Designing a Minibinder for Ribosome-Binding Factor A

Ribosome-binding factor A helps the small ribosomal subunit mature in bacteria. The target here comes from Chloroflexota and may represent one domain of the protein. The site spans helices and a neighboring patch of strands and loops, and the binder, 74 residues long, meets it with two helices. All complexes described here are computer models, and all outcomes are predictions rather than measurements.

Target sequence: MYQRIDKINALLRQEISLIVAQEISDPRVSFTISVVNVETSRDLGLARVYVTDLGGAEHKMHAIEGLNSASNFIRRLLRKKINLKKIPALEFLDDNSIEEGALLSKKIDDLF

Starting binder: SEEDKKVKKTLDFYVNQIAPHLDIIAEVIRDATEENEEEAKAAVKYILYVIGIVIEDAIFYVEREIERKRREQQ

A model of the two together, with the target as the first chain:
């Protein structure tokens, strides 16, 4: 069965990625950040935005702090770009909470 | 033009992400052993998956710019 939430997640991921690329000036957020996945609640109240960072664990933690501090700004830009009934609140999270991300993070930390 | 410069800057942002991912792949391959072979393969596969996401985002950006220019001509 076709699900609208999957399309909303894909759209949000792409639009947030573009906003991060073009509009975020926080020095903690650099080009090594990628928006990997978005999981939005069915009531559109909250979107969990999973990011990865090849700059290492400490760099990634600071990037997530920067993205969360900018979450209201990003949400305002989304309202201008997307025709949805409701734009969810955004929570940025480390993708290495997913098994494969944890393995890669350990490899990067060992090299640095 | 200023629009051309913005397009190049945005595309450069996506393209410049790829090189660091390739560097890490090369190091994972160099450091691989028989004992860690499955971990090394999983790491490379994940990095290639992330590169794929970066490419999708660049394509999405390009499609949006083409659609925007078409609307301006109508």
């Amino acid at each position: 069965m076709y699900q609208r939430i999957d399309k909303i997640n894909a759209l949000l991921r792409q639009e947030i990625s573009l906003i991060v690329a073009q509009e975020i000036s926080d020095p903690r957020v650099s080009f090594t950040i990628s928006v990997v996945n978005v999981e939005t609640s069915r009531d559109l109240g909250l979107a969990r935005v999973y990011v990865t960072d090849l700059g290492g664990a400490e760099h990634k933690m600071h990037a997530i702090e920067g993205l969360n501090s900018a979450s209201n700004f990003i949400r305002r830009l989304l309202r201008k770009k997307i025709n949805l009934k409701k734009i969810p609140a955004l929570e940025f999270l480390d993708d290495n909470s997913i098994e494969e991300g944890a393995l890669l993070s350990k490899k990067i930390d060992d090299l640095f | 033009s200023e629009e051309d410069k913005k397009v190049k800057k945005t595309l450069d942002f996506y393209v410049n992400q790829i090189a660091p991912h390739l560097d890490i792949i090369a190091e994972v391959i160099r450091d691989a052993t028989e004992e860690n072979e499955e971990e090394a393969k999983a790491a490379v596969k994940y990095i290639l998956y992330v590169i794929g996401i970066v490419i999708e985002d660049a394509i999405f950006y390009v499609e949006r710019e083409i659609e925007r220019k078409r609307r301006e001509q109508q």

Each variant carries replacements in the binder and is compared with the parent, the best design so far.

For Y46V with I53Q, the predicted binding outlook is negative. In the parent's second helix, Y46 hydrogen-bonds to target D95 and rests on target L104, while I53 lies against target V36. Valine lacks tyrosine's reach and hydroxyl, but the variant docks too uncertainly to assign blame.

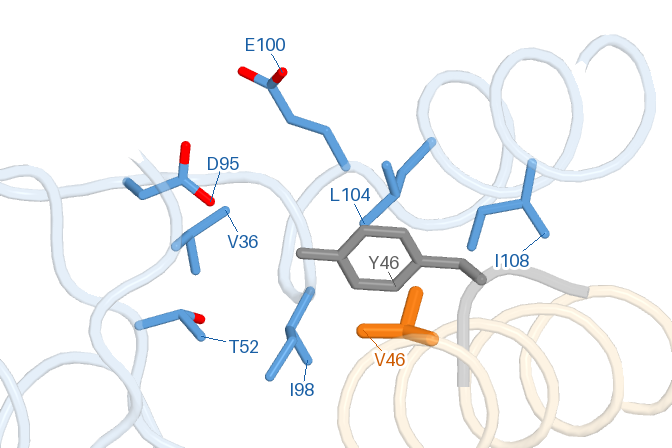
Y46V near target D95 and L104, with the old side chain gray, the new one orange and target residues blue. Throughout, dashed lines are the polar contacts of just the one model drawn; the discussion ignores those that don't recur across predictions.

Once Y14V, V50H and I53M are introduced, the binder is predicted to be weaker. Binder V50 and I53 originally sit against target strand residues T52 and V36, while Y14, on the first helix, grazes target S17, L18 and A21. Histidine may crowd the strand, although no reliable complex emerges to show this.

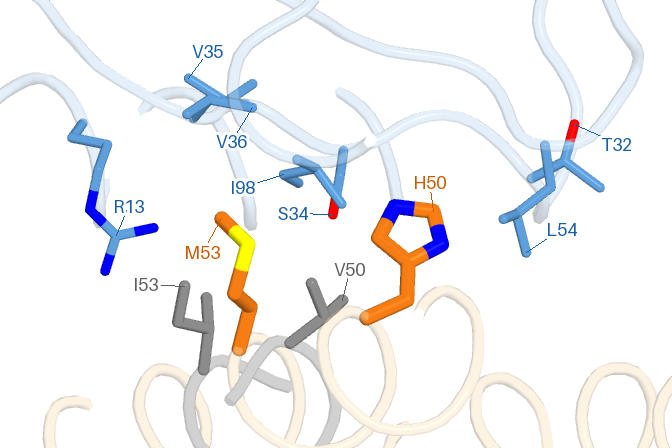
V50H and I53M near target S34, V36 and L54.

Combining E39A, E56L and Y61R hurts predicted binding. Binder E39 has no lasting partner, but the other replacements remove a salt bridge to target R13 and a ring lying on target L18. The new binding arrangement is uncertain.

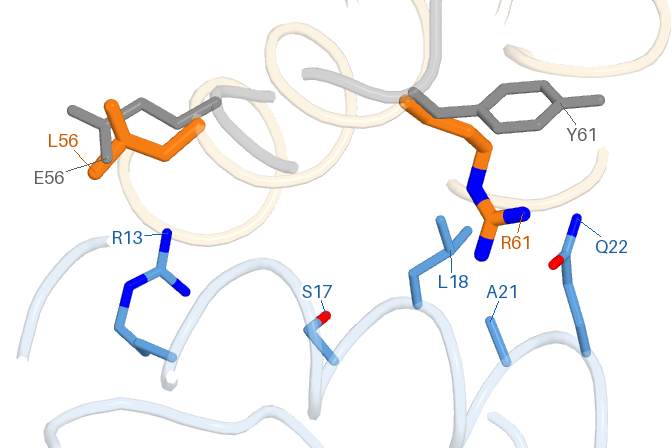
E56L and Y61R, overlaid on the parent's pose, near target R13 and L18.

With E27D, Y61W and R64Y, the computed outlook is unfavorable. Binder E27 stands clear of the target. The other changes enlarge the ring beside target L18 and remove a salt bridge to target E15, but without a dependable model the cause stays open.

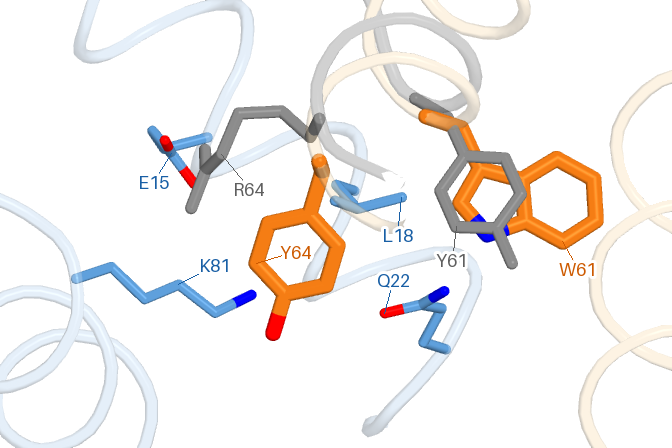
R64Y and Y61W near target E15, L18 and Q22.

F13Y and Y61L together yield a tighter predicted binder, which becomes the parent. Binder Y13 keeps the ring against target A21 and F31, and its hydroxyl reaches the backbone of target S30. Binder L61 still covers target L18, and binder Q17 gains a hydrogen bond to the target F31 backbone. Added polar contacts with packing preserved may explain the gain.

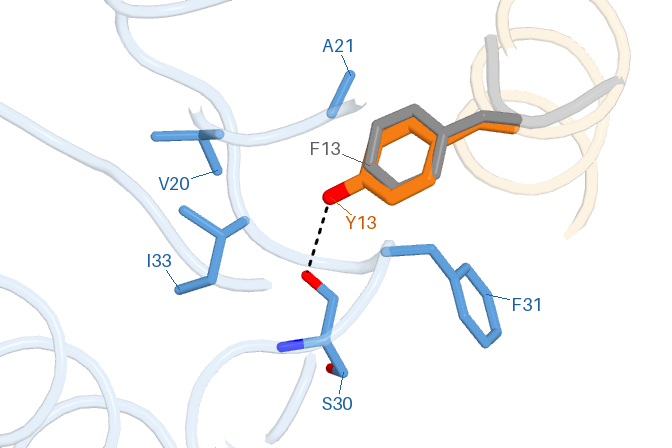
F13Y near target A21, S30 and F31.

The Q17K change helps predicted binding and is carried forward. In the parent, glutamine lies on target F31 and hydrogen-bonds to the backbone of target F31 and I33. Lysine keeps the packing and the I33 bond and reaches target S34, while binder Y13 loses its bond to target S30. This exchange does not clearly explain the gain, though a long, amine-tipped chain plausibly suits a loop offering both a ring and oxygen atoms.

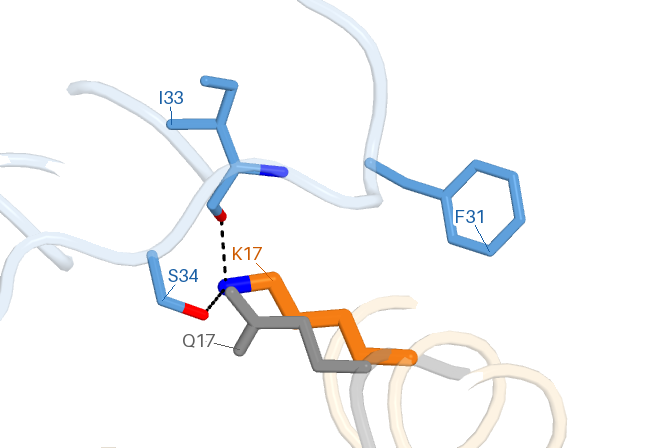
Q17K near target F31, I33 and S34.

For I53V, E56D and L61E, the predicted outlook is negative. Binder V53 stays on target V36, and D56 turns a faint contact with target R13 into a salt bridge. Binder E61 hydrogen-bonds to target Q22, but binder T10 loses its own bond there, so new contacts may come at the expense of old ones.

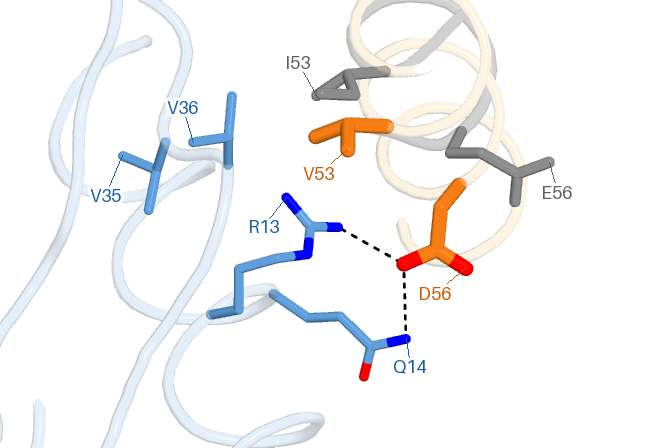
I53V and E56D near target R13, Q14 and V36.

Introducing A43Q and I53N makes the binder weaker in the model. Binder position 43, previously free, now meets target I98. Binder N53 trades packing on target V36 for a bond to its backbone and contact with target R13, while binder V50 leaves target T52. Looser packing on the strands may be the cost.

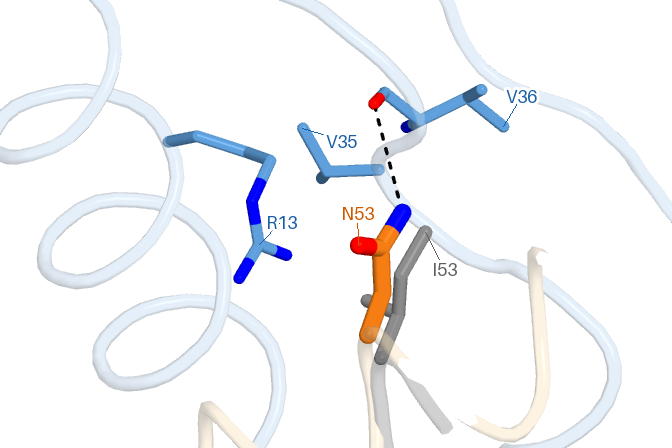
I53N near target R13 and V36.

Pairing P20Y with I53N improves predicted binding, and both enter the parent. Binder P20 touches only target F31, whereas tyrosine covers target F31 and T32 and hydrogen-bonds to the backbone of target L54 and G55. Binder N53 again shifts from target V36 to R13. Since I53N also appears in the preceding, weaker variant, the tyrosine bridging these loops is the likelier contributor.

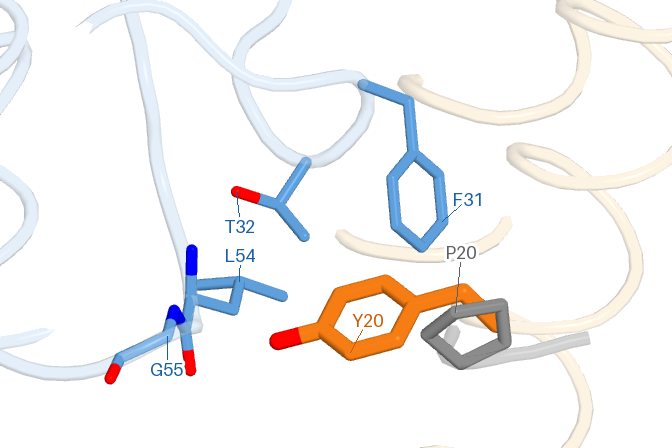
P20Y near target F31, T32, L54 and G55.

With Y13V, H21Y and Y46A, the computed outlook is strongly negative. Binder Y21 gains hydrogen bonds to target T32 and S34, but V13 gives up target A21 and scarcely reaches F31. Binder A46 touches target I98, abandoning tyrosine's bonds to target T52 and D95 and its packing on L104. Losing both rings probably outweighs the additions.

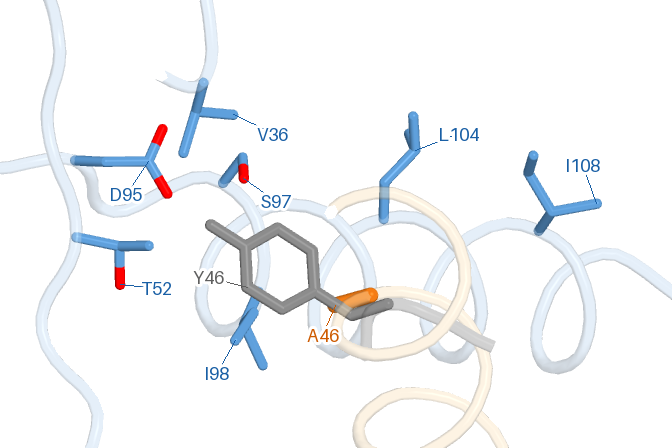
Y46A near target T52, D95, I98 and L104.

Once L61K is introduced, the binder is expected to be weaker. Leucine only brushes target L18 and Q22, while lysine lies against both and hydrogen-bonds to Q22. However, binder K6 and T10 lose their hold on target Q22, and K6 its salt bridge to target E23. As with glutamate earlier, a polar side chain here seems to compete with the first helix.

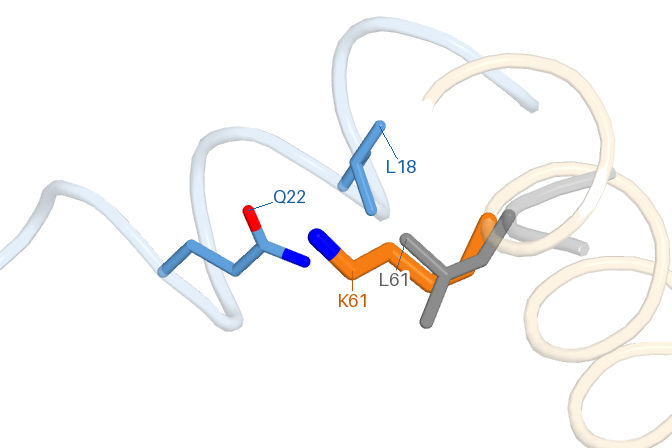
L61K near target L18 and Q22.

The Y46M and F60Q pair greatly hurts predicted binding. Binder M46 reaches target I98 but cannot reproduce tyrosine's hydrogen bonds to target T52 and D95. Binder Q60 bonds to target Q14, replacing a ring spread over target Q14, E15 and L18. Either aromatic loss could be responsible.

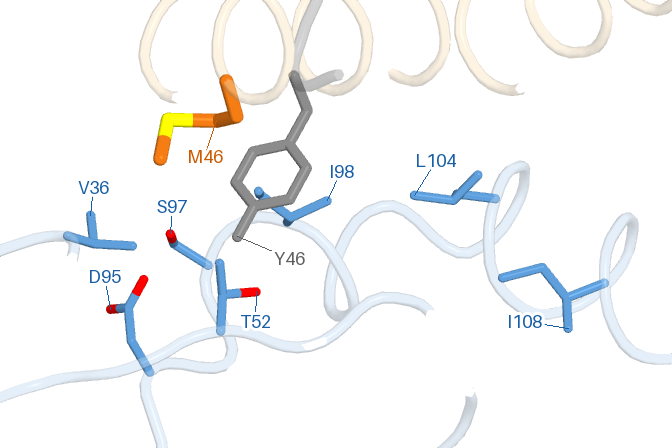
Y46M near target T52, D95, I98 and L104.

For V15G, E56Q and D57T, the predicted outlook is positive, and all three pass into the parent. Binder position 15 stays out of contact. Both acids give up salt bridges to target R13, which instead hydrogen-bonds to binder Q56 and N53. Binder T57 bonds to target Q14 and nestles against target S17 and L18. Threonine, with both a hydroxyl and a methyl group, may fit this mixed surface better than aspartate.

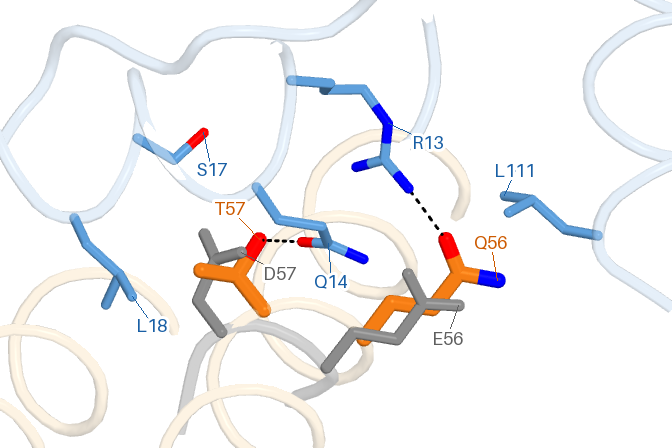
D57T and E56Q near target R13, Q14, S17 and L18.

Y14R, A43I and N53S together give a much weaker predicted binder. Charge replaces a ring lying on target L18 and A21, bulk is added beside target I98, and the amide bonded to target R13 disappears. No trustworthy complex is obtained to separate these effects.

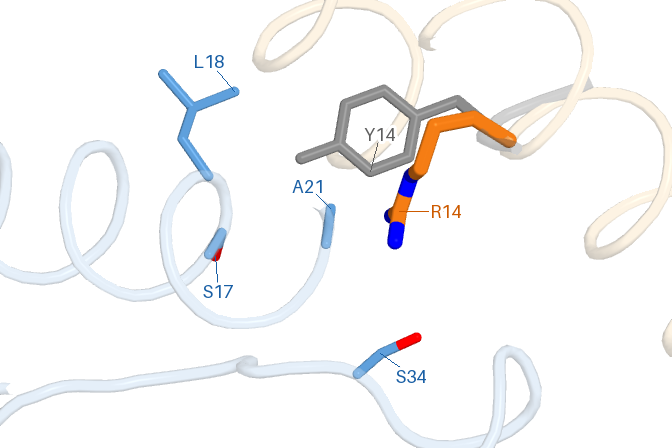
Y14R, overlaid on the parent's pose, near target L18 and A21.

Combining N16K and A43Q is about neutral for predicted binding, so the parent stands. Binder position 16 lies on target F31 before and after, and position 43 still only skims target I98, consistent with tolerant positions at the rim.

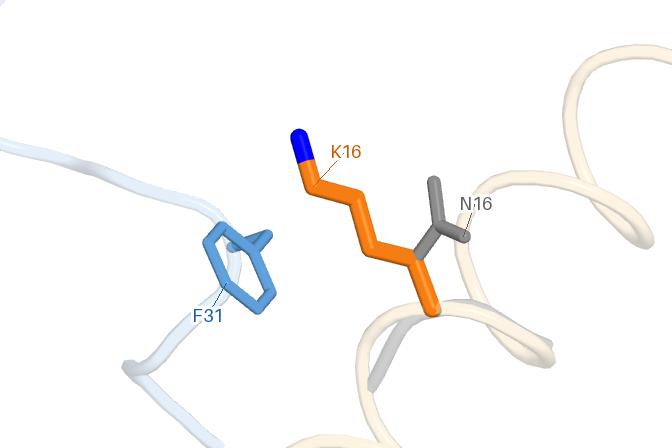
N16K near target F31.

With Q56M and R64W, the computed outlook is very poor. These hydrophobic replacements remove a hydrogen bond to target R13 and a salt bridge to target E15. Relieving the possible repulsion between binder R64 and target K81 apparently does not compensate, though the variant's placement is unreliable.

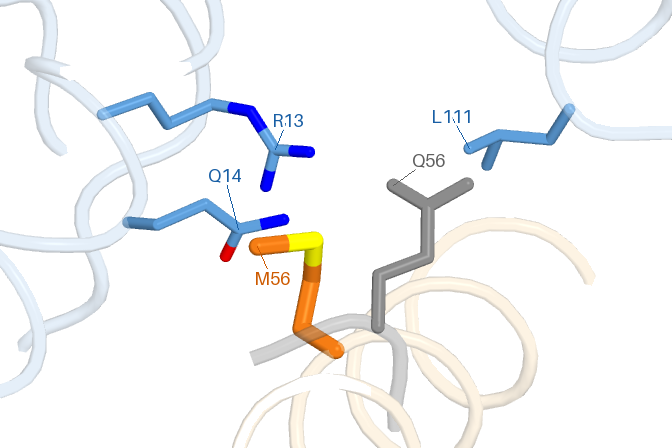
Q56M, overlaid on the parent's pose, near target R13 and Q14.

Once K17Q, Y20N and T57D are introduced, the binder becomes far weaker in the model. Binder Q17 loses the bond to target S34, and N20 keeps target F31 but not T32 or G55. Binder D57 regains its salt bridge to target R13 while surrendering Q14, S17 and L18. Shrinking or reversing earlier replacements thus appears to cost more than the salt bridge returns.

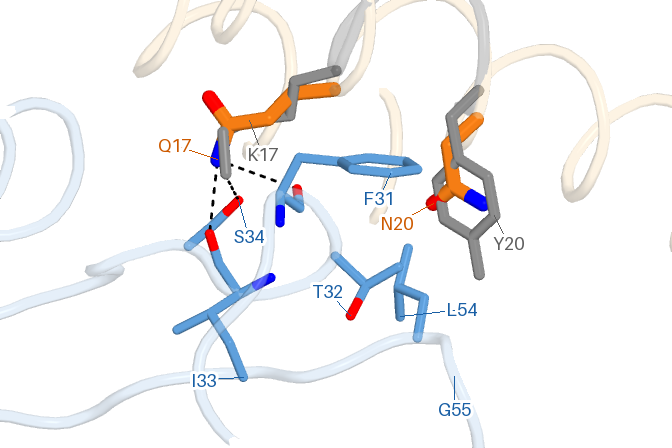
K17Q and Y20N near target F31, T32, S34 and G55.

The G52P and F60T pair sharply reduces predicted binding. Binder T60 touches only target Q14, where phenylalanine also covers L11, E15 and L18. Proline loses glycine's faint contact with target L111 and may distort the second helix, so either replacement could be at fault.

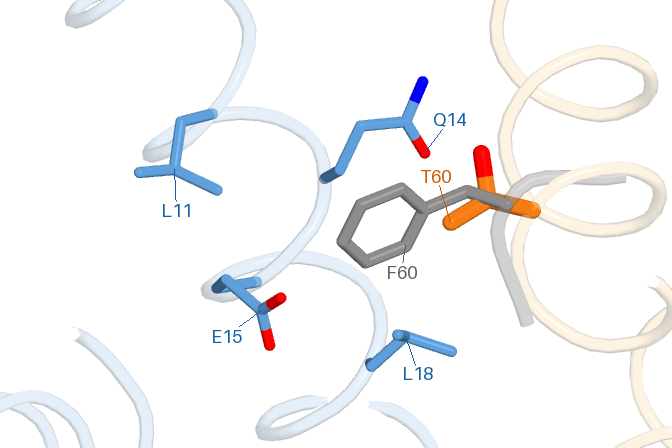
F60T near target L11, Q14, E15 and L18.

The best design is therefore the last parent, carrying F13Y, V15G, Q17K, P20Y, I53N, E56Q, D57T and Y61L. Its interface is modeled with confidence, and it is predicted to bind far better than the starting design.

Final binder: SEEDKKVKKTLDYYGNKIAYHLDIIAEVIRDATEENEEEAKAAVKYILYVIGNVIQTAIFLVEREIERKRREQQ

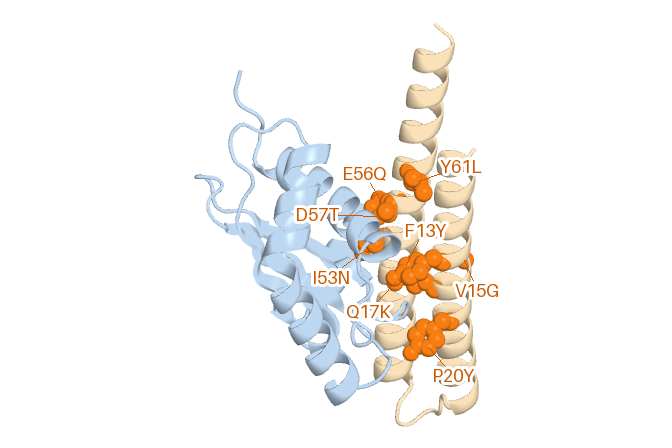
The final complex, with the target pale blue, the binder pale orange and side chains that differ from the start as orange spheres.

The predictions favor a binder anchored by aromatic rings. On the first helix, these are tyrosines at 13 and 14 against target A21, and at 20 between the target's F31 and G55 loops, supported by lysine at 17. On the second, tyrosine at 46 bonds to target T52 and D95, tyrosine at 49 spans target V36, I108 and L111, and phenylalanine at 60 covers the target helix from L11 to L18.

Around target R13 and Q14, the models favor neutral hydrogen-bonding side chains: asparagine at binder position 53, glutamine at 56 and threonine at 57. Charge is retained where binder K6 meets target E23 and binder R64 meets target E15. Leucine suits position 61, apparently leaving target Q22 to the first helix. The predictions discourage charged residues at 61, removal of the anchoring rings, hydrophobic replacements at 56 and 64, and proline within the second helix, although most of this evidence comes from replacements made in combination.